The target is translation initiation factor IF-3 from Bacteroidota, a protein that helps the bacterial ribosome begin protein synthesis. The sequence used here may cover only part of the natural protein.

Target sequence: MNNRPRPFGDRPWQRRGPVKKEAEHRINEHIRAQKVRVVGDNVENDVYSREDALKLAQEREMDLVEIVPNADPPVCRIVEYQKFLYDKKKKEKEMKARQGKQVVKEIRFGPNTDEHDFNFKVKHAMTFLEEGNKVKAYVHFKGRSIAYKEKGEIILLKFAQALEEYGRVELMPKLEGNRMFLHMAPITTGAKKKK

Starting binder, a helical minibinder of 79 residues: PSNFEQYLEWFKSQINPEAFRKLMEFLEEAEGIDSEEELQRLFDEYSYFMFNNFGSEALDEFEAIFELFLADRKRRRAQ

The two are predicted to dock like this:
Amino acid sequence: MNNRPRPFGDRPWQRRGPVKKEAEHRINEHIRAQKVRVVGDNVENDVYSREDALKLAQEREMDLVEIVPNADPPVCRIVEYQKFLYDKKKKEKEMKARQGKQVVKEIRFGPNTDEHDFNFKVKHAMTFLEEGNKVKAYVHFKGRSIAYKEKGEIILLKFAQALEEYGRVELMPKLEGNRMFLHMAPITTGAKKKK
Amino acid sequence: PSNFEQYLEWFKSQINPEAFRKLMEFLEEAEGIDSEEELQRLFDEYSYFMFNNFGSEALDEFEAIFELFLADRKRRRAQ
């Protein structure tokens, strides 16, 4: 029994266009660009014609794999495609596992945070960063004026400056709706803690 | 301009400015690191940042420019 939405087009359950991106890369003859930039330690890193790059891959009994298709010229590697996919997925799985273990601590600043409250929140952030956690600090604006935006940037940058020995800024202050956010991560090697 | 410099200029013109700023921060730190183990650790941390904040496509771009950087640095130090 077919259950398919028809307001936009006629597609079988499961042949709807973006169905899967599992031909995740253009390889070999499917590469359309006339020139490609080849990277890797098994080849001289240079720009080649598509035909010459294909010959290099064939000589090595490997595939020409387009890894950065939107570059000019597109960037390719010469690797065994199935091994490349396996290694890439393994690396991504490890990075996703790391994401799941990391805790993000939020710190909120009001529109007129006084010096005592500011310093208190900085001290908490120092502890969070020392424990290996990320800090997401934000200022909530109740208003509409450009002056509030600049004040929020100053507060968050002052916050980041006070924490320079404990963490590094991942994302600079950015306004999203009526909140401005700053992201800090702990200093990568804890061994860099100094006075 | 070198192969690395050509790709870096494309990168600067096309990517998120924050990602580019992080890339330049990495390259400046990496330039002074001779230990292969220490360089790999730095690369792994910035790779995690790129993946975490910009996704796997940014990671592919970051890995490509790192290899071009290494080849370019090796060429510069051989002079």

The site has two main parts. One is a surface of strands and loops, where the target's Val39, Val68 and Val75 lie among polar residues such as Arg37, Asn45 and Arg77. The other is a target helix on which Met95 is surrounded by Lys88, Lys91, Glu92, Arg98 and Gln99.

Each candidate carries one mutation in the binder and is compared with the baseline, the best design up to that point. All structures, and all gains, losses and neutral effects, are computed estimates rather than measurements.

## Candidate 1: Leu68 to Phe

Mutating Leu68 to Phe, in helix 4, gives a far poorer predicted binder. The leucine rests against the target's Arg37 and Val39, whereas the variant cannot be placed reliably on the target. Both side chains are hydrophobic, so the likely problem is shape: a broad, rigid ring may not fit where a branched chain does.

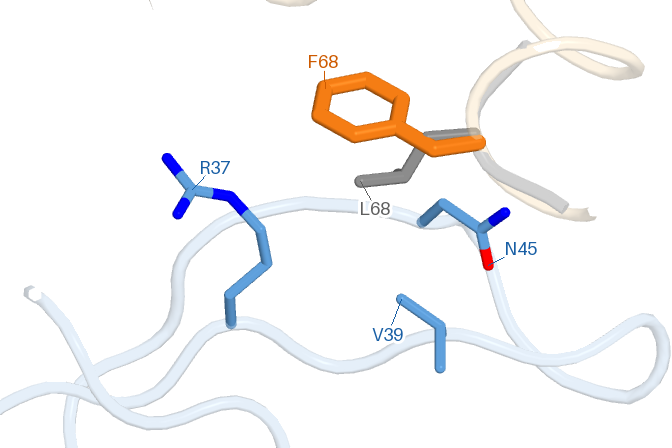
Leu68 to Phe, overlaid on the baseline pose near the target's Arg37, Val39 and Asn45, with the old side chain gray, the new one orange and target residues blue. Here and below, any dashes link polar atoms that lie close in one sampled model; only those that persist from model to model count as bonds in the text.

## Candidate 2: Glu67 to Asp

With Glu67 changed to Asp in helix 4, the design badly underperforms in silico. The glutamate forms a salt bridge with the target's Arg77 and a hydrogen bond to the backbone of Gly40. No convincing complex emerges with aspartate, which keeps the charge but is one methylene shorter and may be unable to reach these partners.

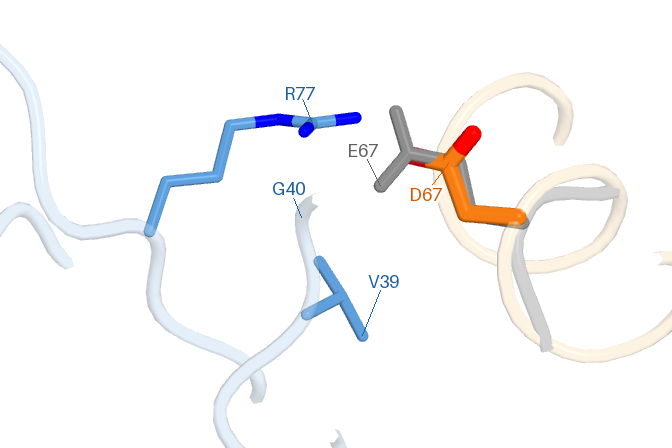
Glu67 to Asp, overlaid on the baseline pose beside the target's Val39, Gly40 and Arg77.

## Candidate 3: Glu61 to Asp

Glu61 to Asp, also in helix 4, is predicted to diminish binding sharply. In the baseline, the glutamate lies against the target's Val68, a reminder that charged residues also have carbon atoms to pack with. The variant's binding mode is uncertain, but shortening the side chain plausibly spoils that fit.

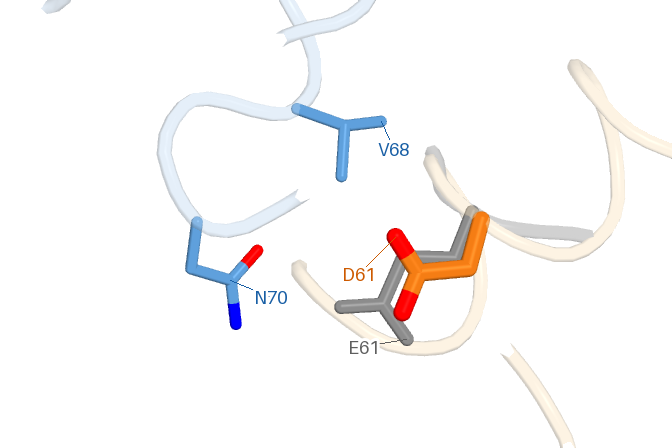
Glu61 to Asp, superimposed on the baseline pose with the target's Val68 and Asn70.

## Candidate 4: Arg21 to Gln

Changing Arg21 to Gln in helix 2 leaves predicted binding about the same. The arginine only grazes the target's Met172, and the glutamine has no lasting contact, although the binder shifts on the target. This peripheral position seems to contribute little, and the mutation is not kept.

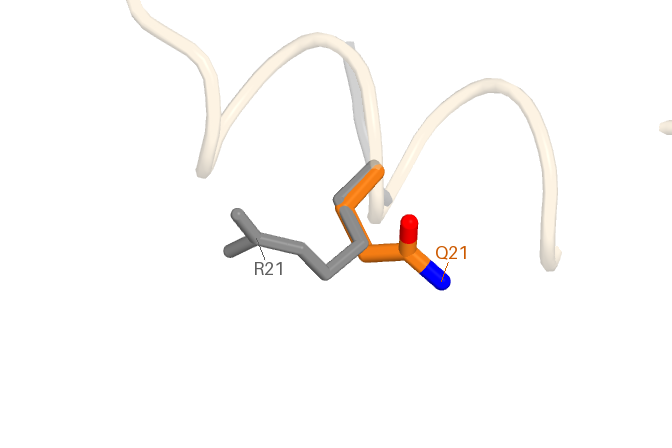
Arg21 to Gln, with the baseline binder laid onto the new pose and no target residue near enough to draw.

## Candidate 5: Ala64 to Met

The candidate with Ala64 mutated to Met, in helix 4, is a much poorer predicted binder. The alanine sits just within reach of the target's Val39, Val75 and Arg77, and with methionine no dependable arrangement is found. Light contact need not mean spare room: a small residue here may be what lets the helix approach closely.

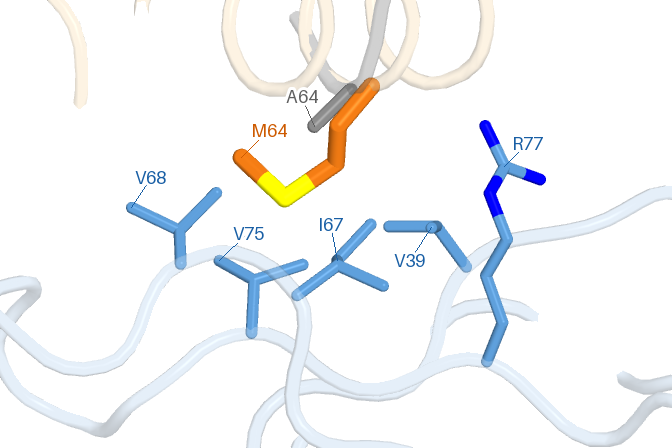
Ala64 to Met, overlaid on the baseline pose among the target's Val39, Ile67, Val68, Val75 and Arg77.

## Candidate 6: Asn53 to Lys

Asn53 to Lys, in helix 3, performs on a par with the baseline in silico. The asparagine brushes the target's Glu170. Lysine could in principle pair with that acid, but the binder moves and the new side chain finds no stable partner. A nearby opposite charge does not guarantee a salt bridge, and Asn53 stays.

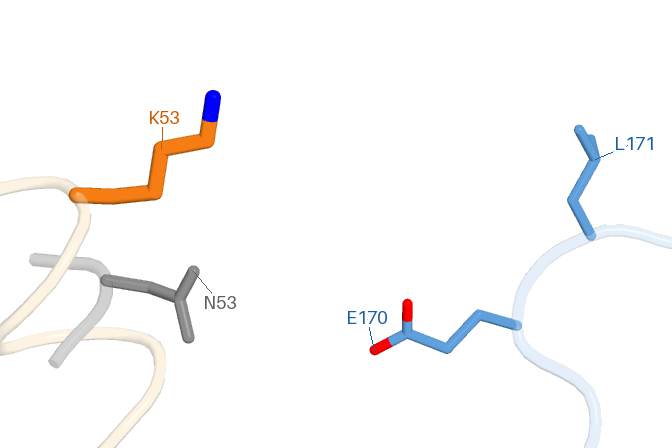
Asn53 to Lys, shown with the target's Glu170 and Leu171.

## Candidate 7: Asn3 to Gly

Mutation of Asn3 to Gly, early in helix 1, is predicted to diminish binding greatly. The asparagine hydrogen bonds to the target's Arg37 and to the backbone of Asn45, while the variant has no well-defined position on the target. Glycine removes the side-chain amide and also tends to loosen helices, and either effect could contribute.

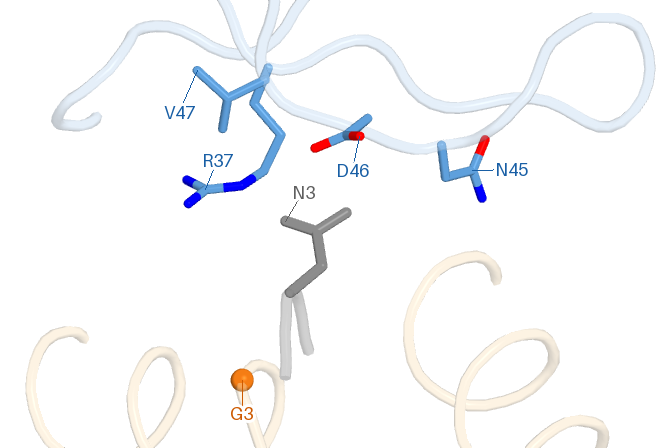
Asn3 to Gly, superimposed on the baseline pose near the target's Arg37, Asn45, Asp46 and Val47.

## Candidate 8: Glu61 to Arg

Changing Glu61 to Arg in helix 4 produces a far poorer predicted binder. Glutamate's packing against the target's Val68 gives way to a complex too uncertain to interpret. Since both a shorter acid and a longer base fare badly, the position appears to favor glutamate's particular combination of length and charge.

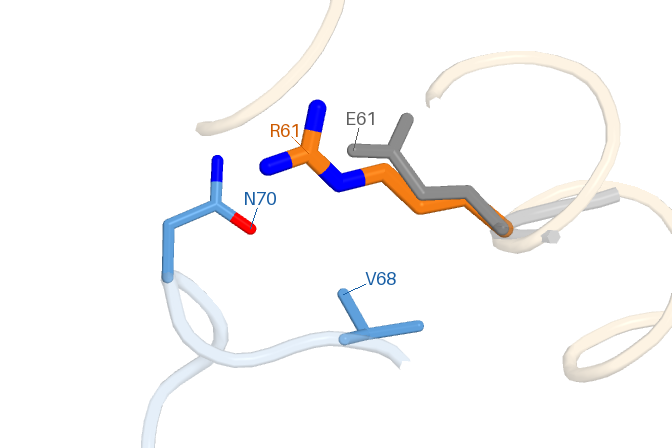
Glu61 to Arg, overlaid on the baseline pose next to the target's Val68 and Asn70.

## Candidate 9: Asp60 to His

Asp60 to His, in helix 4, outperforms the baseline in silico by a wide margin. The aspartate forms a salt bridge with the target's Lys88. Histidine instead packs against that lysine and hydrogen bonds to the target's Glu92, while the binder's Phe51 loses its contact with Glu92.

Lys88 and Glu92 lie about one helical turn apart, so an acid attracted to the first may be repelled by the second. A largely neutral imidazole ring would avoid that conflict and offer more packing surface. This candidate becomes the baseline, and His60 is carried forward.

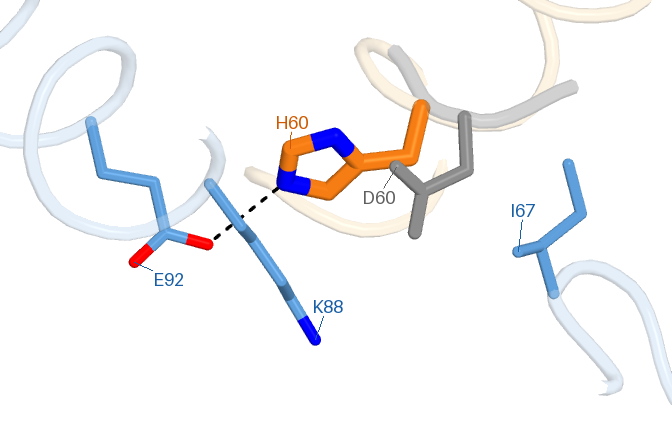
Asp60 to His, shown with the target's Ile67, Lys88 and Glu92.

## Candidate 10: Asp44 to Glu

Predicted binding is essentially unchanged when Asp44, in helix 3, is mutated to Glu. Either acid forms a salt bridge with the target's Lys91, even though the binder's placement changes. In contrast to position 67, length seems unimportant here, perhaps because a flexible lysine can follow the charge. The baseline keeps Asp44.

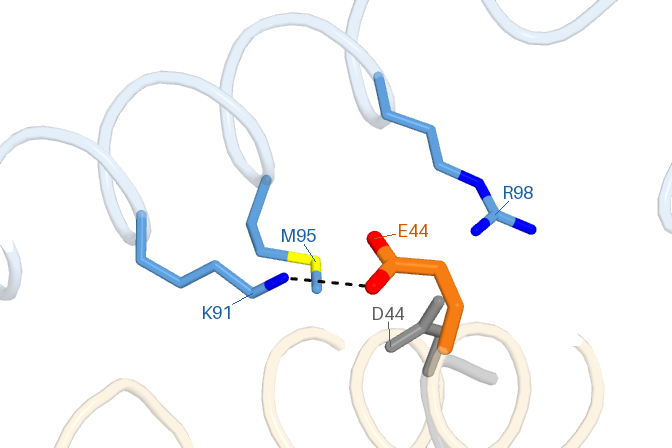
Asp44 to Glu, beside the target's Lys91, Met95 and Arg98.

## Candidate 11: Asn52 to His

With Asn52 mutated to His in helix 3, the candidate strongly underperforms in silico. Both residues pack against the target's Gln99 and hydrogen bond to it, so the local contacts do not explain the drop. The binder does shift, and the backbone of its Glu67 loses a hydrogen bond to the target's Asn45. Accommodating the larger ring may disturb the fit elsewhere.

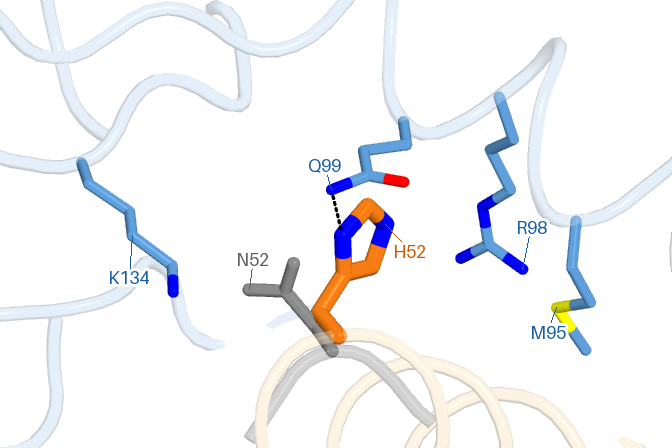
Asn52 to His, near the target's Met95, Arg98, Gln99 and Lys134.

## Candidate 12: Leu59 to Lys

Leu59 to Lys, in helix 4, is predicted to diminish binding severely. Leucine makes a hydrophobic contact with the target's Met95, and the lysine variant yields no trustworthy pose. A positive charge is probably costly against a methionine, especially on a target helix already rich in lysine and arginine.

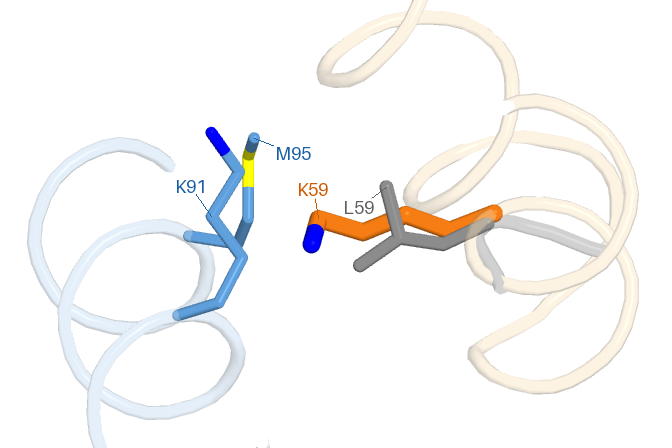
Leu59 to Lys, overlaid on the baseline pose with the target's Lys91 and Met95.

## Candidate 13: Tyr48 to Ile

Mutating Tyr48 to Ile in helix 3 makes a much poorer predicted binder. The tyrosine spreads across the target's Met95, Arg98 and Gln99, but isoleucine no longer reaches Gln99. The binder moves, its Glu45 loses a salt bridge to Arg98, and its Asn52 and His60 lose hydrogen bonds to Gln99 and Glu92, respectively. The long aromatic side chain seems to hold these polar pairs in register along the target helix.

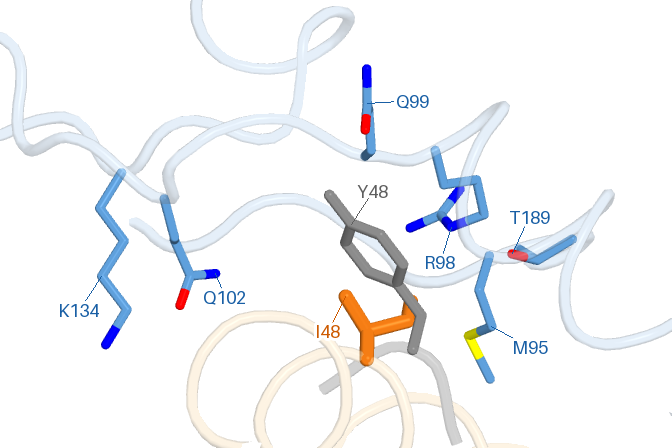
Tyr48 to Ile, with target residues including Met95, Arg98, Gln99 and Gln102.

## Candidate 14: Tyr7 to Asp

Tyr7 to Asp, in helix 1, underperforms the baseline in silico. Packing against the target's Arg37 and Val75 is exchanged for a salt bridge with Arg37, and the binder repositions. Its Tyr46 gains packing with the target's Arg168, and its Phe51 and Ser56 gain, respectively, packing and a hydrogen bond with Glu92.

Meanwhile, the binder's Asn3 and Glu67 lose their hydrogen bonds to Arg37 and the Gly40 backbone, and its Glu61 leaves Val68. The new interactions apparently do not make up for a looser fit on the strands and loops, so Tyr7 stays.

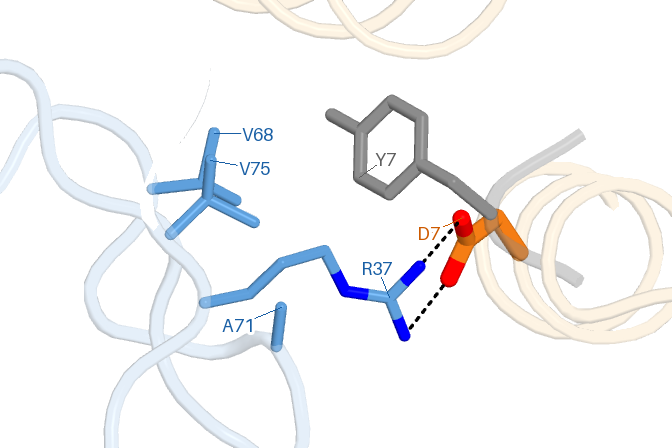
Tyr7 to Asp, among the target's Arg37, Val68, Ala71 and Val75.

## Candidate 15: Ile65 to Ala

Changing Ile65 to Ala in helix 4 is predicted to boost binding. Neither residue makes a sustained contact with the target, so the effect appears indirect. The binder's Gln6 gains a hydrogen bond to the target's Arg37, Trp10 gains one to the backbone of Asn70, and Phe51 again packs against Glu92. In exchange, the binder's Ser56 stops packing against Glu92, and His60 and Glu67 lose their hydrogen bonds to Glu92 and the Gly40 backbone.

A small, helix-favoring residue may let the binder's helices settle differently, though the contacts do not establish the cause. This candidate becomes the baseline.

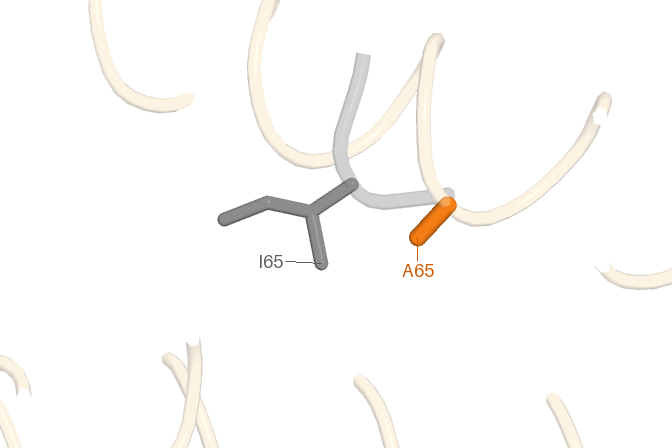
Ile65 to Ala, with no target residue close enough to be shown.

## The resulting design

The best design overall combines Asp60 to His with Ile65 to Ala. It is a far better predicted binder than the starting design, and its interface is modelled with confidence.

Final sequence: PSNFEQYLEWFKSQINPEAFRKLMEFLEEAEGIDSEEELQRLFDEYSYFMFNNFGSEALHEFEAAFELFLADRKRRRAQ

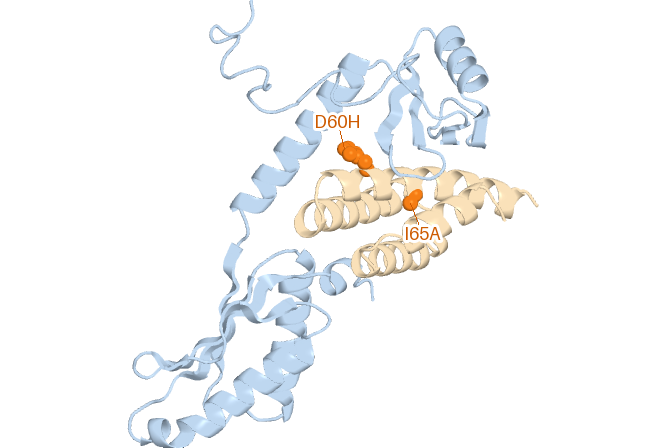
The whole final complex, with the target pale blue, the binder pale orange, and the mutated side chains His60 and Ala65 as orange spheres.

## What this target wants from a binder

Along the target helix, the predictions favor hydrophobic cover for Met95, supplied by the binder's Tyr48, Phe51 and Leu59. Position 48 does better with a large aromatic than with isoleucine, and position 59 with leucine than with lysine. Around them, the binder's Asn52 meets Gln99, while Glu45 and Glu63 pair with Arg98 and Lys91. Histidine is preferred to aspartate at position 60, where its packing against Lys88 persists in the best design even without the hydrogen bond to Glu92.

On the strands and loops, the predictions favor a hydrogen-bonding amide at binder position 3, an aromatic ring at 7, full-length glutamates at 61 and 67, a small residue at 64 and leucine at 68. The binder's Trp10 also packs here, but like Glu45, Phe51 and Glu63 it is never mutated, so its importance is inferred from contacts alone. Away from direct contact, alanine is preferred to isoleucine at 65, and positions 21, 44 and 53 tolerate the mutations tried.

The changes to avoid, by these predictions, are extra bulk at 52, 64 or 68, shorter side chains at 3, 48, 61 or 67, a positive charge at 59 or 61, and trading the aromatic packing at 7 for a salt bridge.